# Antibody substitutions against a toxin-antitoxin repressor

The target is a Bacteroidota cytotoxic translational repressor of a toxin-antitoxin stability system.

Target sequence: MSFEVVITPVFKKLFKKLTKKYPSLKNELEVLIEKLSEEPDFGIPLGQNLYKIRISISSKNRGKSGGARVISFMLRREEEVYLVYIYDKSELDNLTKDEINSIIIELGLK

Starting antibody Fv, numbered sequentially along each chain: VH: QVQLVETGGGLVQPGGSLRLSCEASEILLENYFMTWVRQAPGKGLEWVSLITDTGDTFLSDSLKGRFTVSRDNSKNTMNLEMNSLRAGDTAVYYCARVDIDEPSGIDVWGQGTTVTVSS VL: AIQLTQSPSSLSASVGDRVTITCQATHDIGNALNWYQQKPGKAPKLLIYDASNLYTGVPSRFSGSGFGTTFTFTISSLQPEDIATYFCHQSYSLPYIFGPGTKVEIK

This is the structural model for those sequences.
């Protein structure tokens, strides 16, 4: 079964900014989209259909930064996975559950 | 210091049921992601289940339908209900705290409780 | 699912020796690889998280490195109390997968 991976407006804006800094992220996202279409619950569950996925940043993987993080929202009934947020771990601490939920509500996903 | 204590292990016949409990001191379990990990005699570690701070549960695919993980916030406990037990379920069962934000390791482990399924 | 292998499966070394253990993942897991020490009859203890970060209270002779699919755990100067089995663990996605372990013994 194949899920549709939907790039949300919030994600697209953040991803564009990050790929200017880290061009290698384009390839990493393509791999992730293919993975998510086959495994929509991939990553570490945060609860309430949210998942956190670590993405490598090849140009900076020599240190403590840990790469980028993607937040996905999986709707099993609709067979859809929404890419909701992306951030560079070295520049932003983890989002809280409340912050993620606010983004989900703003996107009209619940 | 933070401690996790498992109870409820014992000897049981195949097809039997057992309920494990994990009680925490000095933390509220509801604030953390918690996991069960088991280790068969002389073998490696095998992930069993996870419960999130919001109460969502996840189990290893091979254990779905037989095991259930739950949390009782009023008693500050996590529980593992095990049904239709088999010889392959013989193991030491550890409850443990998971920090999936950062760091991502399993940083607090209980002492384990032994489950033996013997025919 | 992601699989982990470890090498060697066991080793024997003298006090003061440098010990190196390798963990291989079947998938790119970034830095989401952790290392545990387990002594006989005891629960595992976290030593290294996210490939290279030393957990609180862990002696500085322990270190880790790696990214992607290949990870290395090092004891810079083996001590008698380091006799144990060492496991890697991927925390990239569920199901969590643990490596098969490496037994470390003193000659």
């Amino acid at each position: 079964m194949s899920f549709e991976v939907v790039i949300t407006p919030v994600f697209k804006k953040l991803f564009k900014k990050l790929t200017k800094k880290y061009p290698s992220l384009k390839n990493e996202l393509e791999v992730l989209i293919e993975k998510l279409s086959e495994e929509p619950d991939f990553g570490i569950p945060l609860g309430q259909n949210l998942y956190k996925i670590r993405i490598s940043i090849s140009s900076k993987n020599r240190g403590k930064s840990g790469g980028a993080r993607v937040i996905s929202f999986m709707l099993r009934r609709e067979e859809e996975v929404y890419l909701v947020y992306i951030y560079d771990k070295s520049e932003l601490d983890n989002l809280t559950k409340d912050e993620i939920n606010s983004i989900i509500i703003e996107l009209g996903l619940k | 210091q933070v401690q996790l204590v498992e109870t409820g292990g014992g000897l049981v016949q195949p097809g039997g049921s057992l309920r494990l409990s994990c009680e925490a001191s000095e933390i509220l379990l509801e604030n953390y992601f918690m996991t069960w990990v088991r280790q068969a005699p002389g073998k490696g570690l095998e992930w069993v289940s996870l419960i999130t701070d919001t109460g969502d549960t996840f189990l290893s695919d091979s254990l779905k339908g037989r095991f259930t993980v739950s949390r009782d916030n009023s008693k500050n406990t996590m529980n593992l209900e095990m049904n239709s037990l088999r010889a392959g379920d013989t193991a030491v069962y550890y409850c443990a705290r998971v920090d999936i934000d950062e760091p991502s390791g399993i940083d607090v482990w209980g002492q384990g409780t032994t489950v033996t399924v013997s025919s | 699912a992601i699989q982990l292998t470890q090498s060697p499966s066991s080793l024997s070394a003298s006090v003061g020796d440098r010990v190196t253990i390798t963990c291989q993942a079947t998938h790119d897991i970034g830095n989401a690889l952790n290392w545990y020490q387990q002594k006989p009859g005891k629960a595992p203890k976290l030593l290294i998280y996210d490939a290279s970060n030393l957990y609180t209270g862990v002696p500085s002779r322990f270190s880790g490195s790696g990214f992607g699919t290949t990870f290395t755990f090092t004891i810079s100067s083996l001590q008698p109390e380091d006799i144990a089995t060492y496991f890697c663990h991927q925390s990239y996605s569920l199901p969590y997968i643990f490596g098969p372990g490496t037994k470390v013994e003193i000659k």

All structures and outcomes here are computed predictions, not measurements.

## Heavy-chain F33→Y

Problem: What does adding a hydroxyl in CDR-H1 do?

Solution: F33→Y is predicted to weaken binding. Heavy-chain F33 rests against target L46, a natural hydrophobic pairing. The tyrosine variant has no reliable placement, so the cause is unclear.

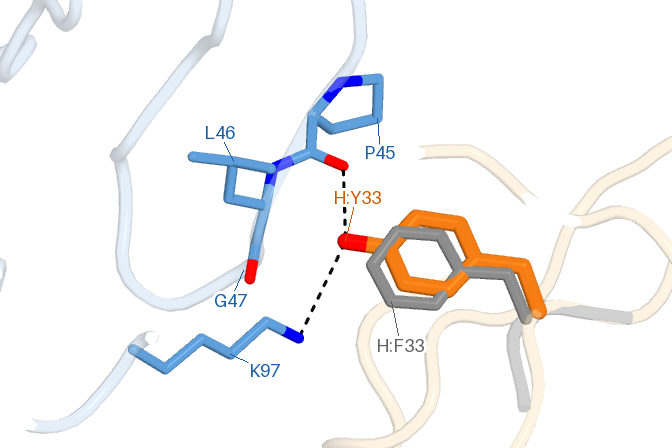
Heavy-chain F33→Y near target P45 and L46, with the old side chain gray, the new orange and target residues blue. The close-ups each come from a single predicted structure, whose polar contacts are dashed; the description keeps to bonds found in a majority of the models.

## Heavy-chain D56→L / light-chain Y92→E

Problem: What if one loop loses a charge and another gains one?

Solution: The pair brings a large predicted loss. Heavy-chain D56 touches target G47 and hydrogen-bonds to the Q48 backbone, which leucine's side chain cannot do. Light-chain Y92 lies against target F42, an unlikely partner for glutamate. The new geometry is uncertain, and either substitution could be responsible.

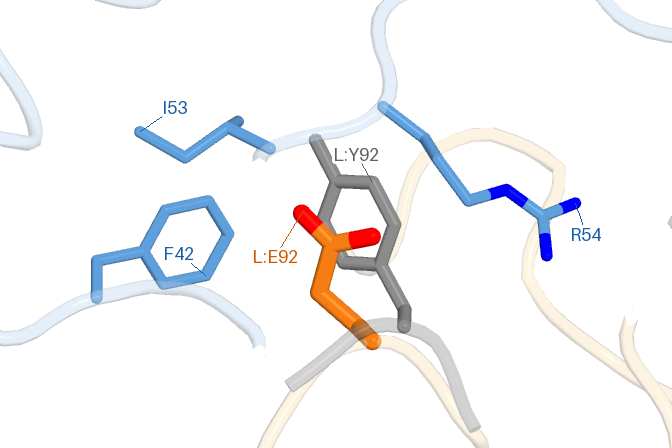
Light-chain Y92→E near target F42 and R54.

## Heavy-chain F58→Y

Problem: How does a hydroxyl fare in CDR-H2?

Solution: F58→Y ranks level with the baseline and is not kept. Either ring covers target P45, and the hydroxyl finds no partner.

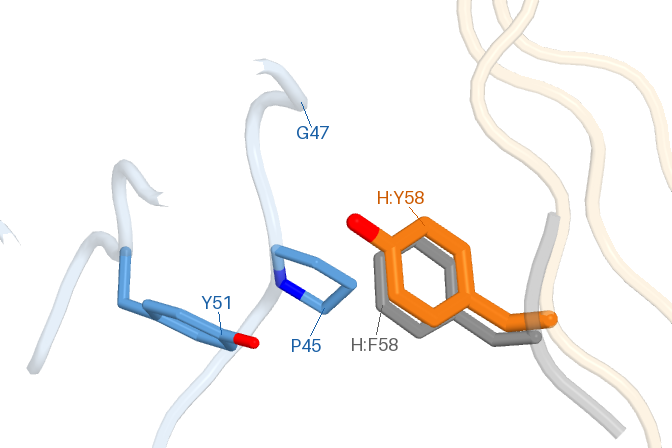
Heavy-chain F58→Y near target P45 and Y51.

## Heavy-chain V98→F

Problem: Does a residue without steady target contact matter?

Solution: V98→F ranks far lower, with no dependable model of the complex. Interface contacts do not explain this; the ring may disturb CDR-H3.

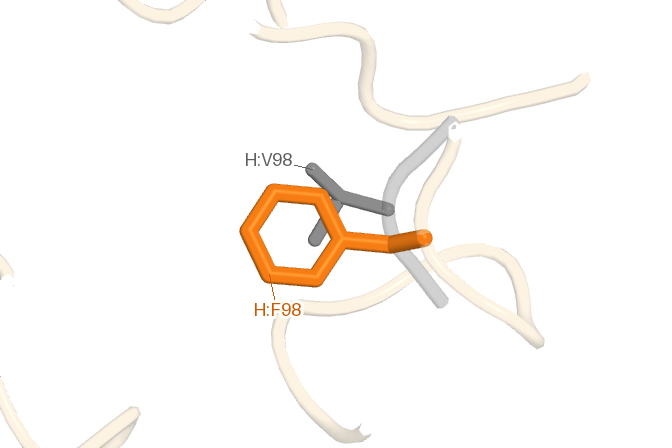
Heavy-chain V98→F overlaid on the baseline pose, with no target residue close enough to draw.

## Light-chain N31→D

Problem: What does an acid do beside target R54?

Solution: The predicted effect of N31→D is neutral, and the baseline stands. A hydrogen bond to R54 becomes a salt bridge, and the aspartate also bonds to the target G66 backbone. Light-chain S93 loses contact with target F42, possibly offsetting this.

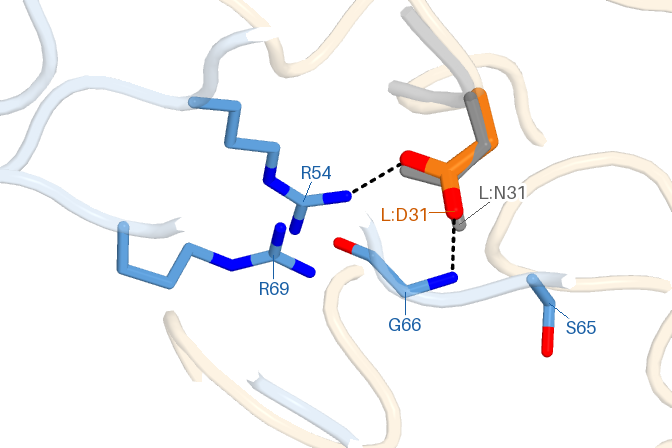
Light-chain N31→D near target R54 and G66.

## Heavy-chain T52→W / light-chain Y92→F

Problem: How do these aromatics suit hydrophobic neighbors?

Solution: Together they are predicted to weaken binding sharply. The original residues meet target L46 and F42, respectively, but the variant cannot be placed reliably. Tryptophan's bulk is a plausible, untested culprit.

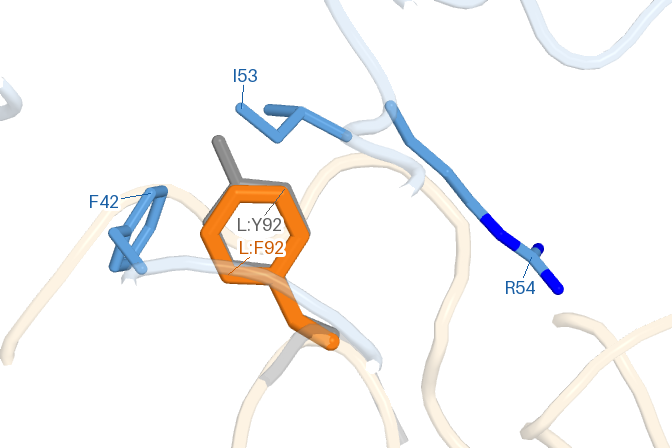
Light-chain Y92→F overlaid on the baseline pose, near target F42 and R54.

## Heavy-chain F58→Y / light-chain Y92→L

Problem: What happens when the CDR-H2 tyrosine is paired with a CDR-L3 leucine?

Solution: The variant ranks higher and becomes the baseline. Heavy-chain Y58 still covers target P45, while light-chain L92 keeps the target F42 contact and also reaches R54. Since F58→Y alone is neutral, the branched leucine probably helps, although it is never tried alone.

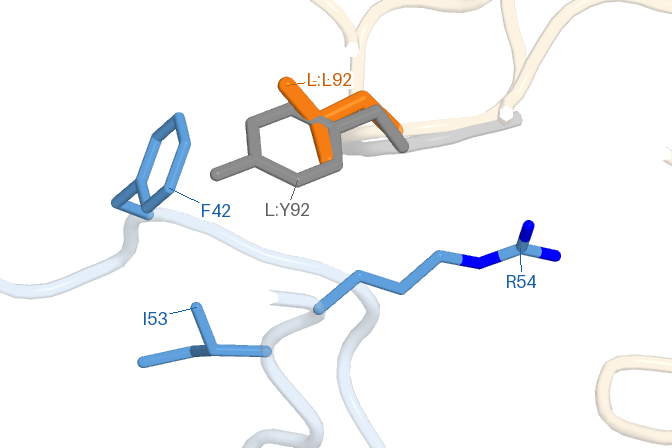
Light-chain Y92→L near target F42 and R54.

## Heavy-chain T52→S / light-chain A32→H

Problem: What follows from shrinking one side chain and enlarging another?

Solution: The predicted effect is strongly negative. Heavy-chain T52 only grazes target P45, L46 and G47, while light-chain A32 sits against target R54. Histidine may crowd that arginine, but an uncertain pose and the paired substitution leave this open.

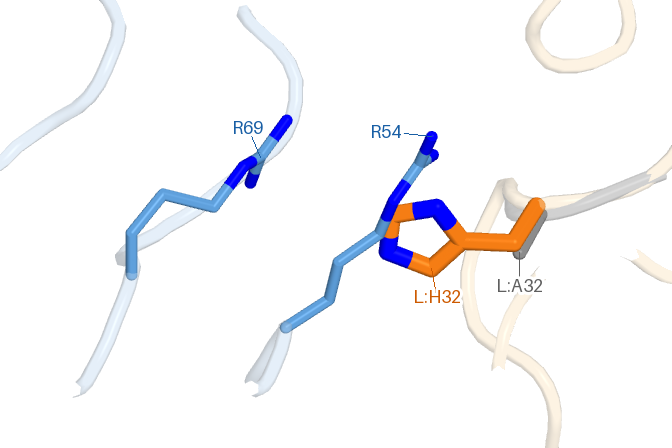
Light-chain A32→H overlaid on the baseline pose, near target R54 and R69.

## Heavy-chain Y58→M / light-chain A32→D

Problem: Do methionine by target P45 and aspartate by target R54 suit their partners?

Solution: This variant ranks far lower and yields no trustworthy pose. It replaces both the ring on P45 and the small methyl against R54. Complementary charge may be of little use where space is tight, though neither substitution is isolated.

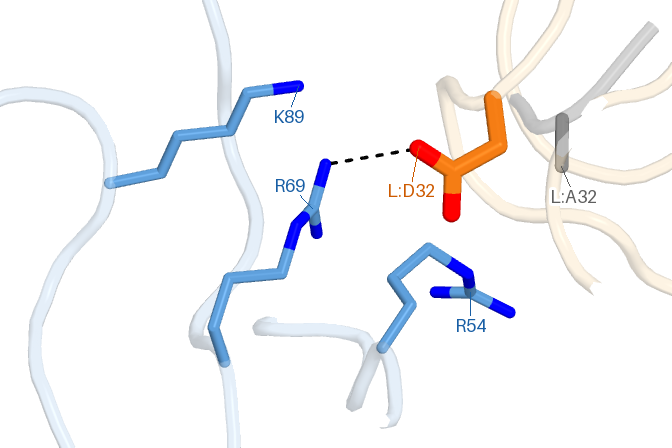
Light-chain A32→D near target R54, R69 and K89.

## Heavy-chain Y58→N

Problem: Can a small amide stand in for the ring?

Solution: Y58→N gives a predicted loss. Asparagine only brushes target P45, suggesting that the proline needs a broad surface. New contacts, from heavy-chain F33 to P45 and a heavy-chain E102 salt bridge to target K89, do not compensate.

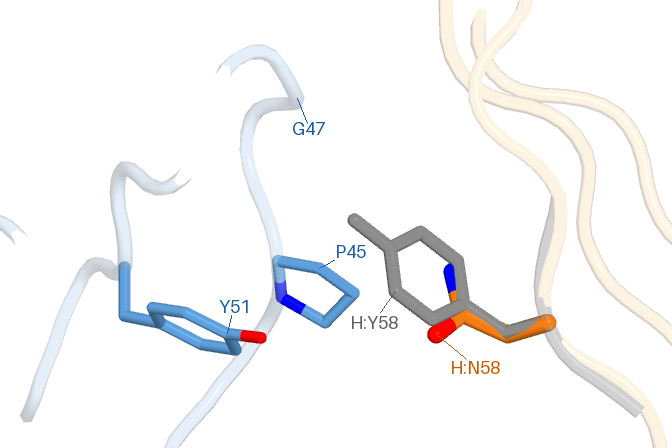
Heavy-chain Y58→N near target P45 and Y51.

## Heavy-chain F33→T

Problem: What if the ring against target L46 gives way to threonine?

Solution: F33→T is predicted to strengthen binding and joins the baseline. Threonine makes no steady target contact, but heavy-chain T52, T54 and I100 gain contacts with target G47, Q48 and L46, respectively. Removing bulk seems to let neighboring loops settle closer.

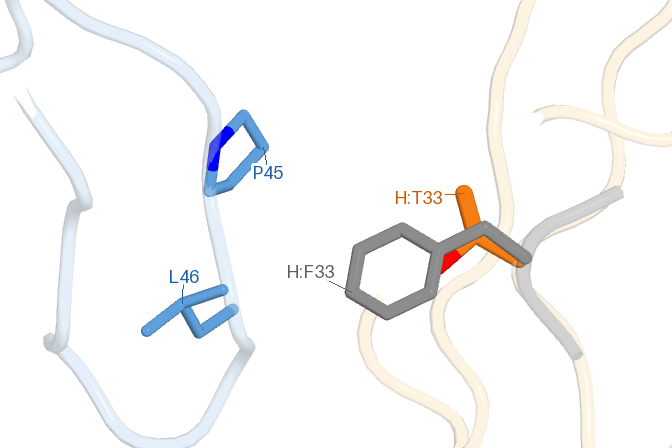
Heavy-chain F33→T near target P45 and L46.

## Heavy-chain Y58→F / I100→G

Problem: What comes of trimming a hydroxyl and a whole side chain?

Solution: The pair ranks lower. Heavy-chain F58 still covers target P45, but glycine gives up the isoleucine's contacts with target I44 and L46. This likely explains the loss, since the two rings rank alike earlier. Heavy-chain D101 now touches L46 and E102 forms a salt bridge with target R69, without making up the difference.

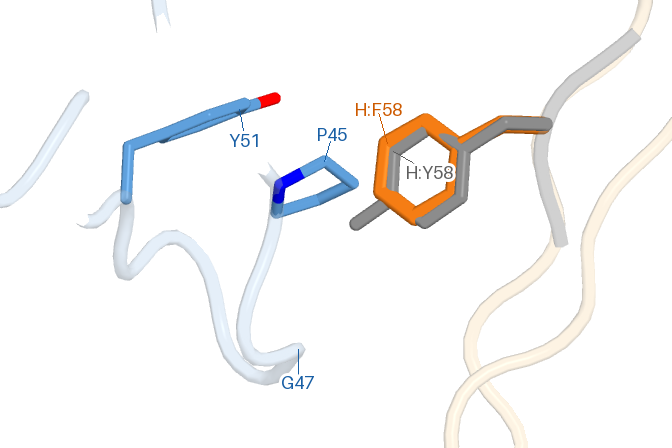
Heavy-chain Y58→F near target P45 and Y51.

## Heavy-chain I100→F

Problem: How does a larger hydrophobe fare in CDR-H3?

Solution: For I100→F, the predicted effect is negative. Both residues touch target I44 and L46, so the contacts offer no explanation. A branched shape may fit better than a flat ring.

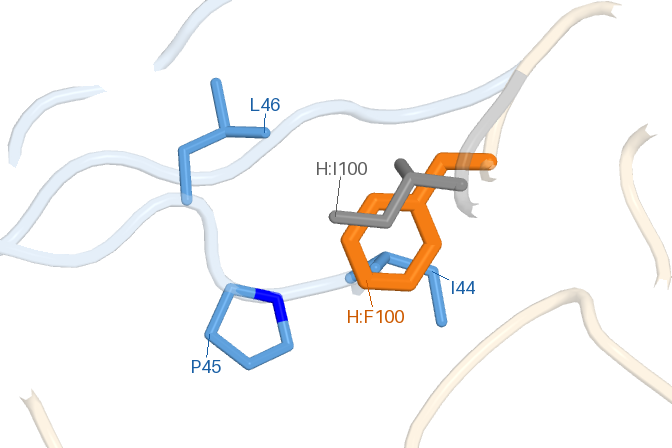
Heavy-chain I100→F near target I44 and L46.

## Light-chain G30→Q / S93→T

Problem: What do larger polar residues do in CDR-L1 and CDR-L3?

Solution: They deliver a predicted gain, and both are carried forward. Light-chain G30 only skims target S56, whereas Q30 lies against target R54 and I55 and hydrogen-bonds to the R54 backbone. Light-chain T93 retains contact with target F42 and G43 and adds a bond to the G43 backbone. Either or both may account for the gain.

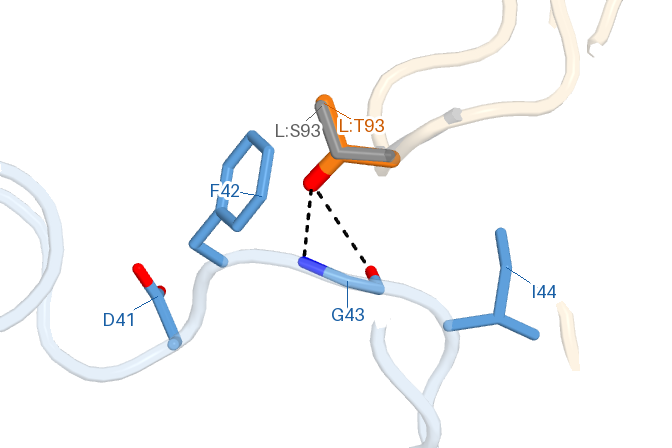
Light-chain S93→T near target F42 and G43.

## Heavy-chain L29→I / light-chain N31→D

Problem: How does the aspartate fare on this baseline, alongside a leucine-to-isoleucine swap?

Solution: Predicted binding is about unchanged, and neither is kept. Heavy-chain position 29 has no steady target contact either way. Light-chain D31 again trades a hydrogen bond for a salt bridge with target R54, and light-chain F67 gains contact with target S56. Light-chain D50 already pairs with R54, perhaps making another acid redundant.

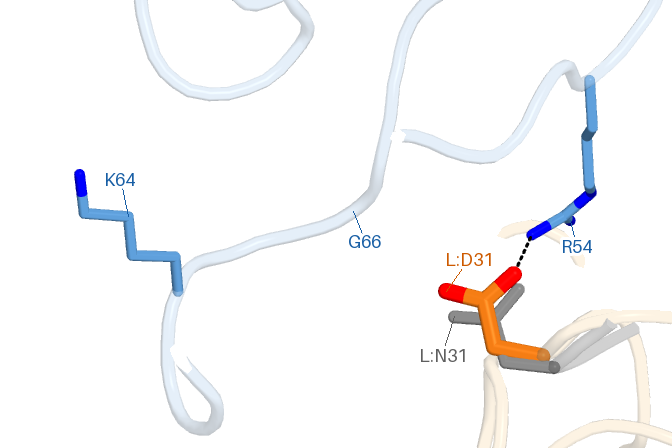
Light-chain N31→D near target R54 and G66.

## Heavy-chain T33→Y

Problem: What happens when a ring returns here?

Solution: T33→Y ranks lower. Tyrosine adds a hydrogen bond to the target P45 backbone, but heavy-chain T52 loses target L46 and G47, and heavy-chain T54 loses target Q48. Bulk apparently holds CDR-H2 away, consistent with threonine outranking both aromatics.

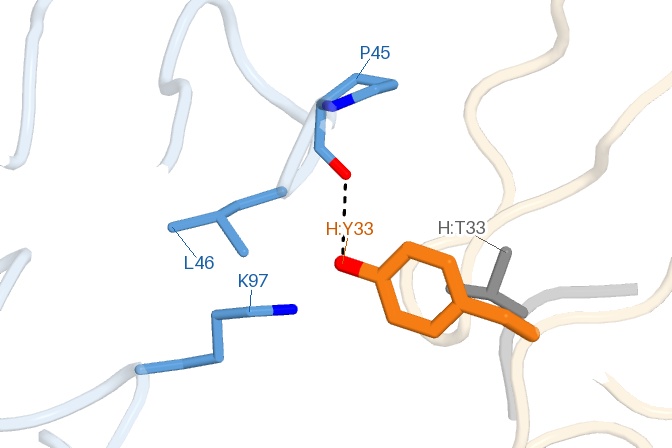
Heavy-chain T33→Y near target P45 and L46.

## Heavy-chain D56→Q / light-chain S91→F

Problem: What do a longer amide and an added ring contribute?

Solution: The result is a large predicted loss. Heavy-chain Q56 keeps the aspartate's contacts and adds hydrogen bonds to target N49, while light-chain F91, like serine, only grazes target I44 and R54. Heavy-chain T54 and Y58 also gain hydrogen bonds. However, heavy-chain S104 loses its bond to R54, heavy-chain T52 leaves target L46, and light-chain Y96 leaves I44. Those losses may outweigh the additions, but neither substitution can be singled out.

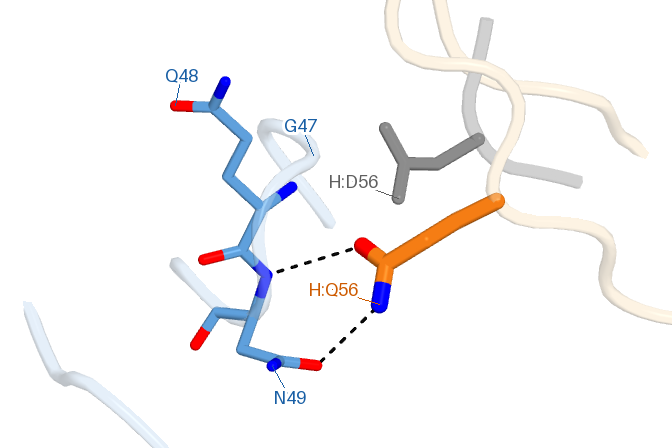
Heavy-chain D56→Q near target G47, Q48 and N49.

## What this target wants from a binder

The best design combines heavy-chain F33→T / F58→Y with light-chain G30→Q / Y92→L / S93→T. It ranks far higher than the start, and its interface is modelled with confidence.

Final sequence: VH: QVQLVETGGGLVQPGGSLRLSCEASEILLENYTMTWVRQAPGKGLEWVSLITDTGDTYLSDSLKGRFTVSRDNSKNTMNLEMNSLRAGDTAVYYCARVDIDEPSGIDVWGQGTTVTVSS VL: AIQLTQSPSSLSASVGDRVTITCQATHDIQNALNWYQQKPGKAPKLLIYDASNLYTGVPSRFSGSGFGTTFTFTISSLQPEDIATYFCHQSLTLPYIFGPGTKVEIK

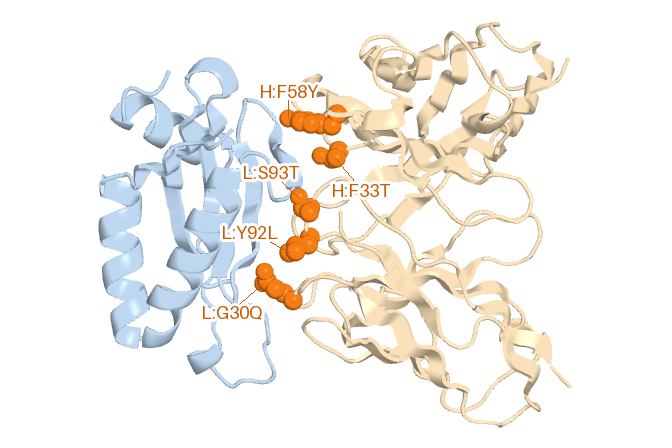
The final complex, with the target pale blue, the binder pale orange and substituted side chains as orange spheres.

Along target F42 to Q48, the predictions favor close-fitting surfaces: an aromatic at heavy-chain 58 on P45, isoleucine at heavy-chain 100 on I44 and L46, and leucine at light-chain 92 on F42. Light-chain L94 and Y96 add nonpolar contact. A small residue at heavy-chain 33 appears to let heavy-chain T52 and T54 approach.

Polar side chains complete the modelled interface. Heavy-chain D56 and light-chain T93 and Q30 bond to target backbone. Target R54 is held by light-chain N31 and D50 and heavy-chain S104, while heavy-chain D53, D101 and E102 pair with target K97, K52 and K89, respectively.

The predictions disfavor rings at heavy-chain 33, 98 and 100, and asparagine at heavy-chain 58. Replacing heavy-chain T52 or D56, or light-chain A32 or S91, ranks far lower, though only paired substitutions test these positions. Overall, the predictions favor preserving the fit across the loops over simply adding hydrogen bonds or charges.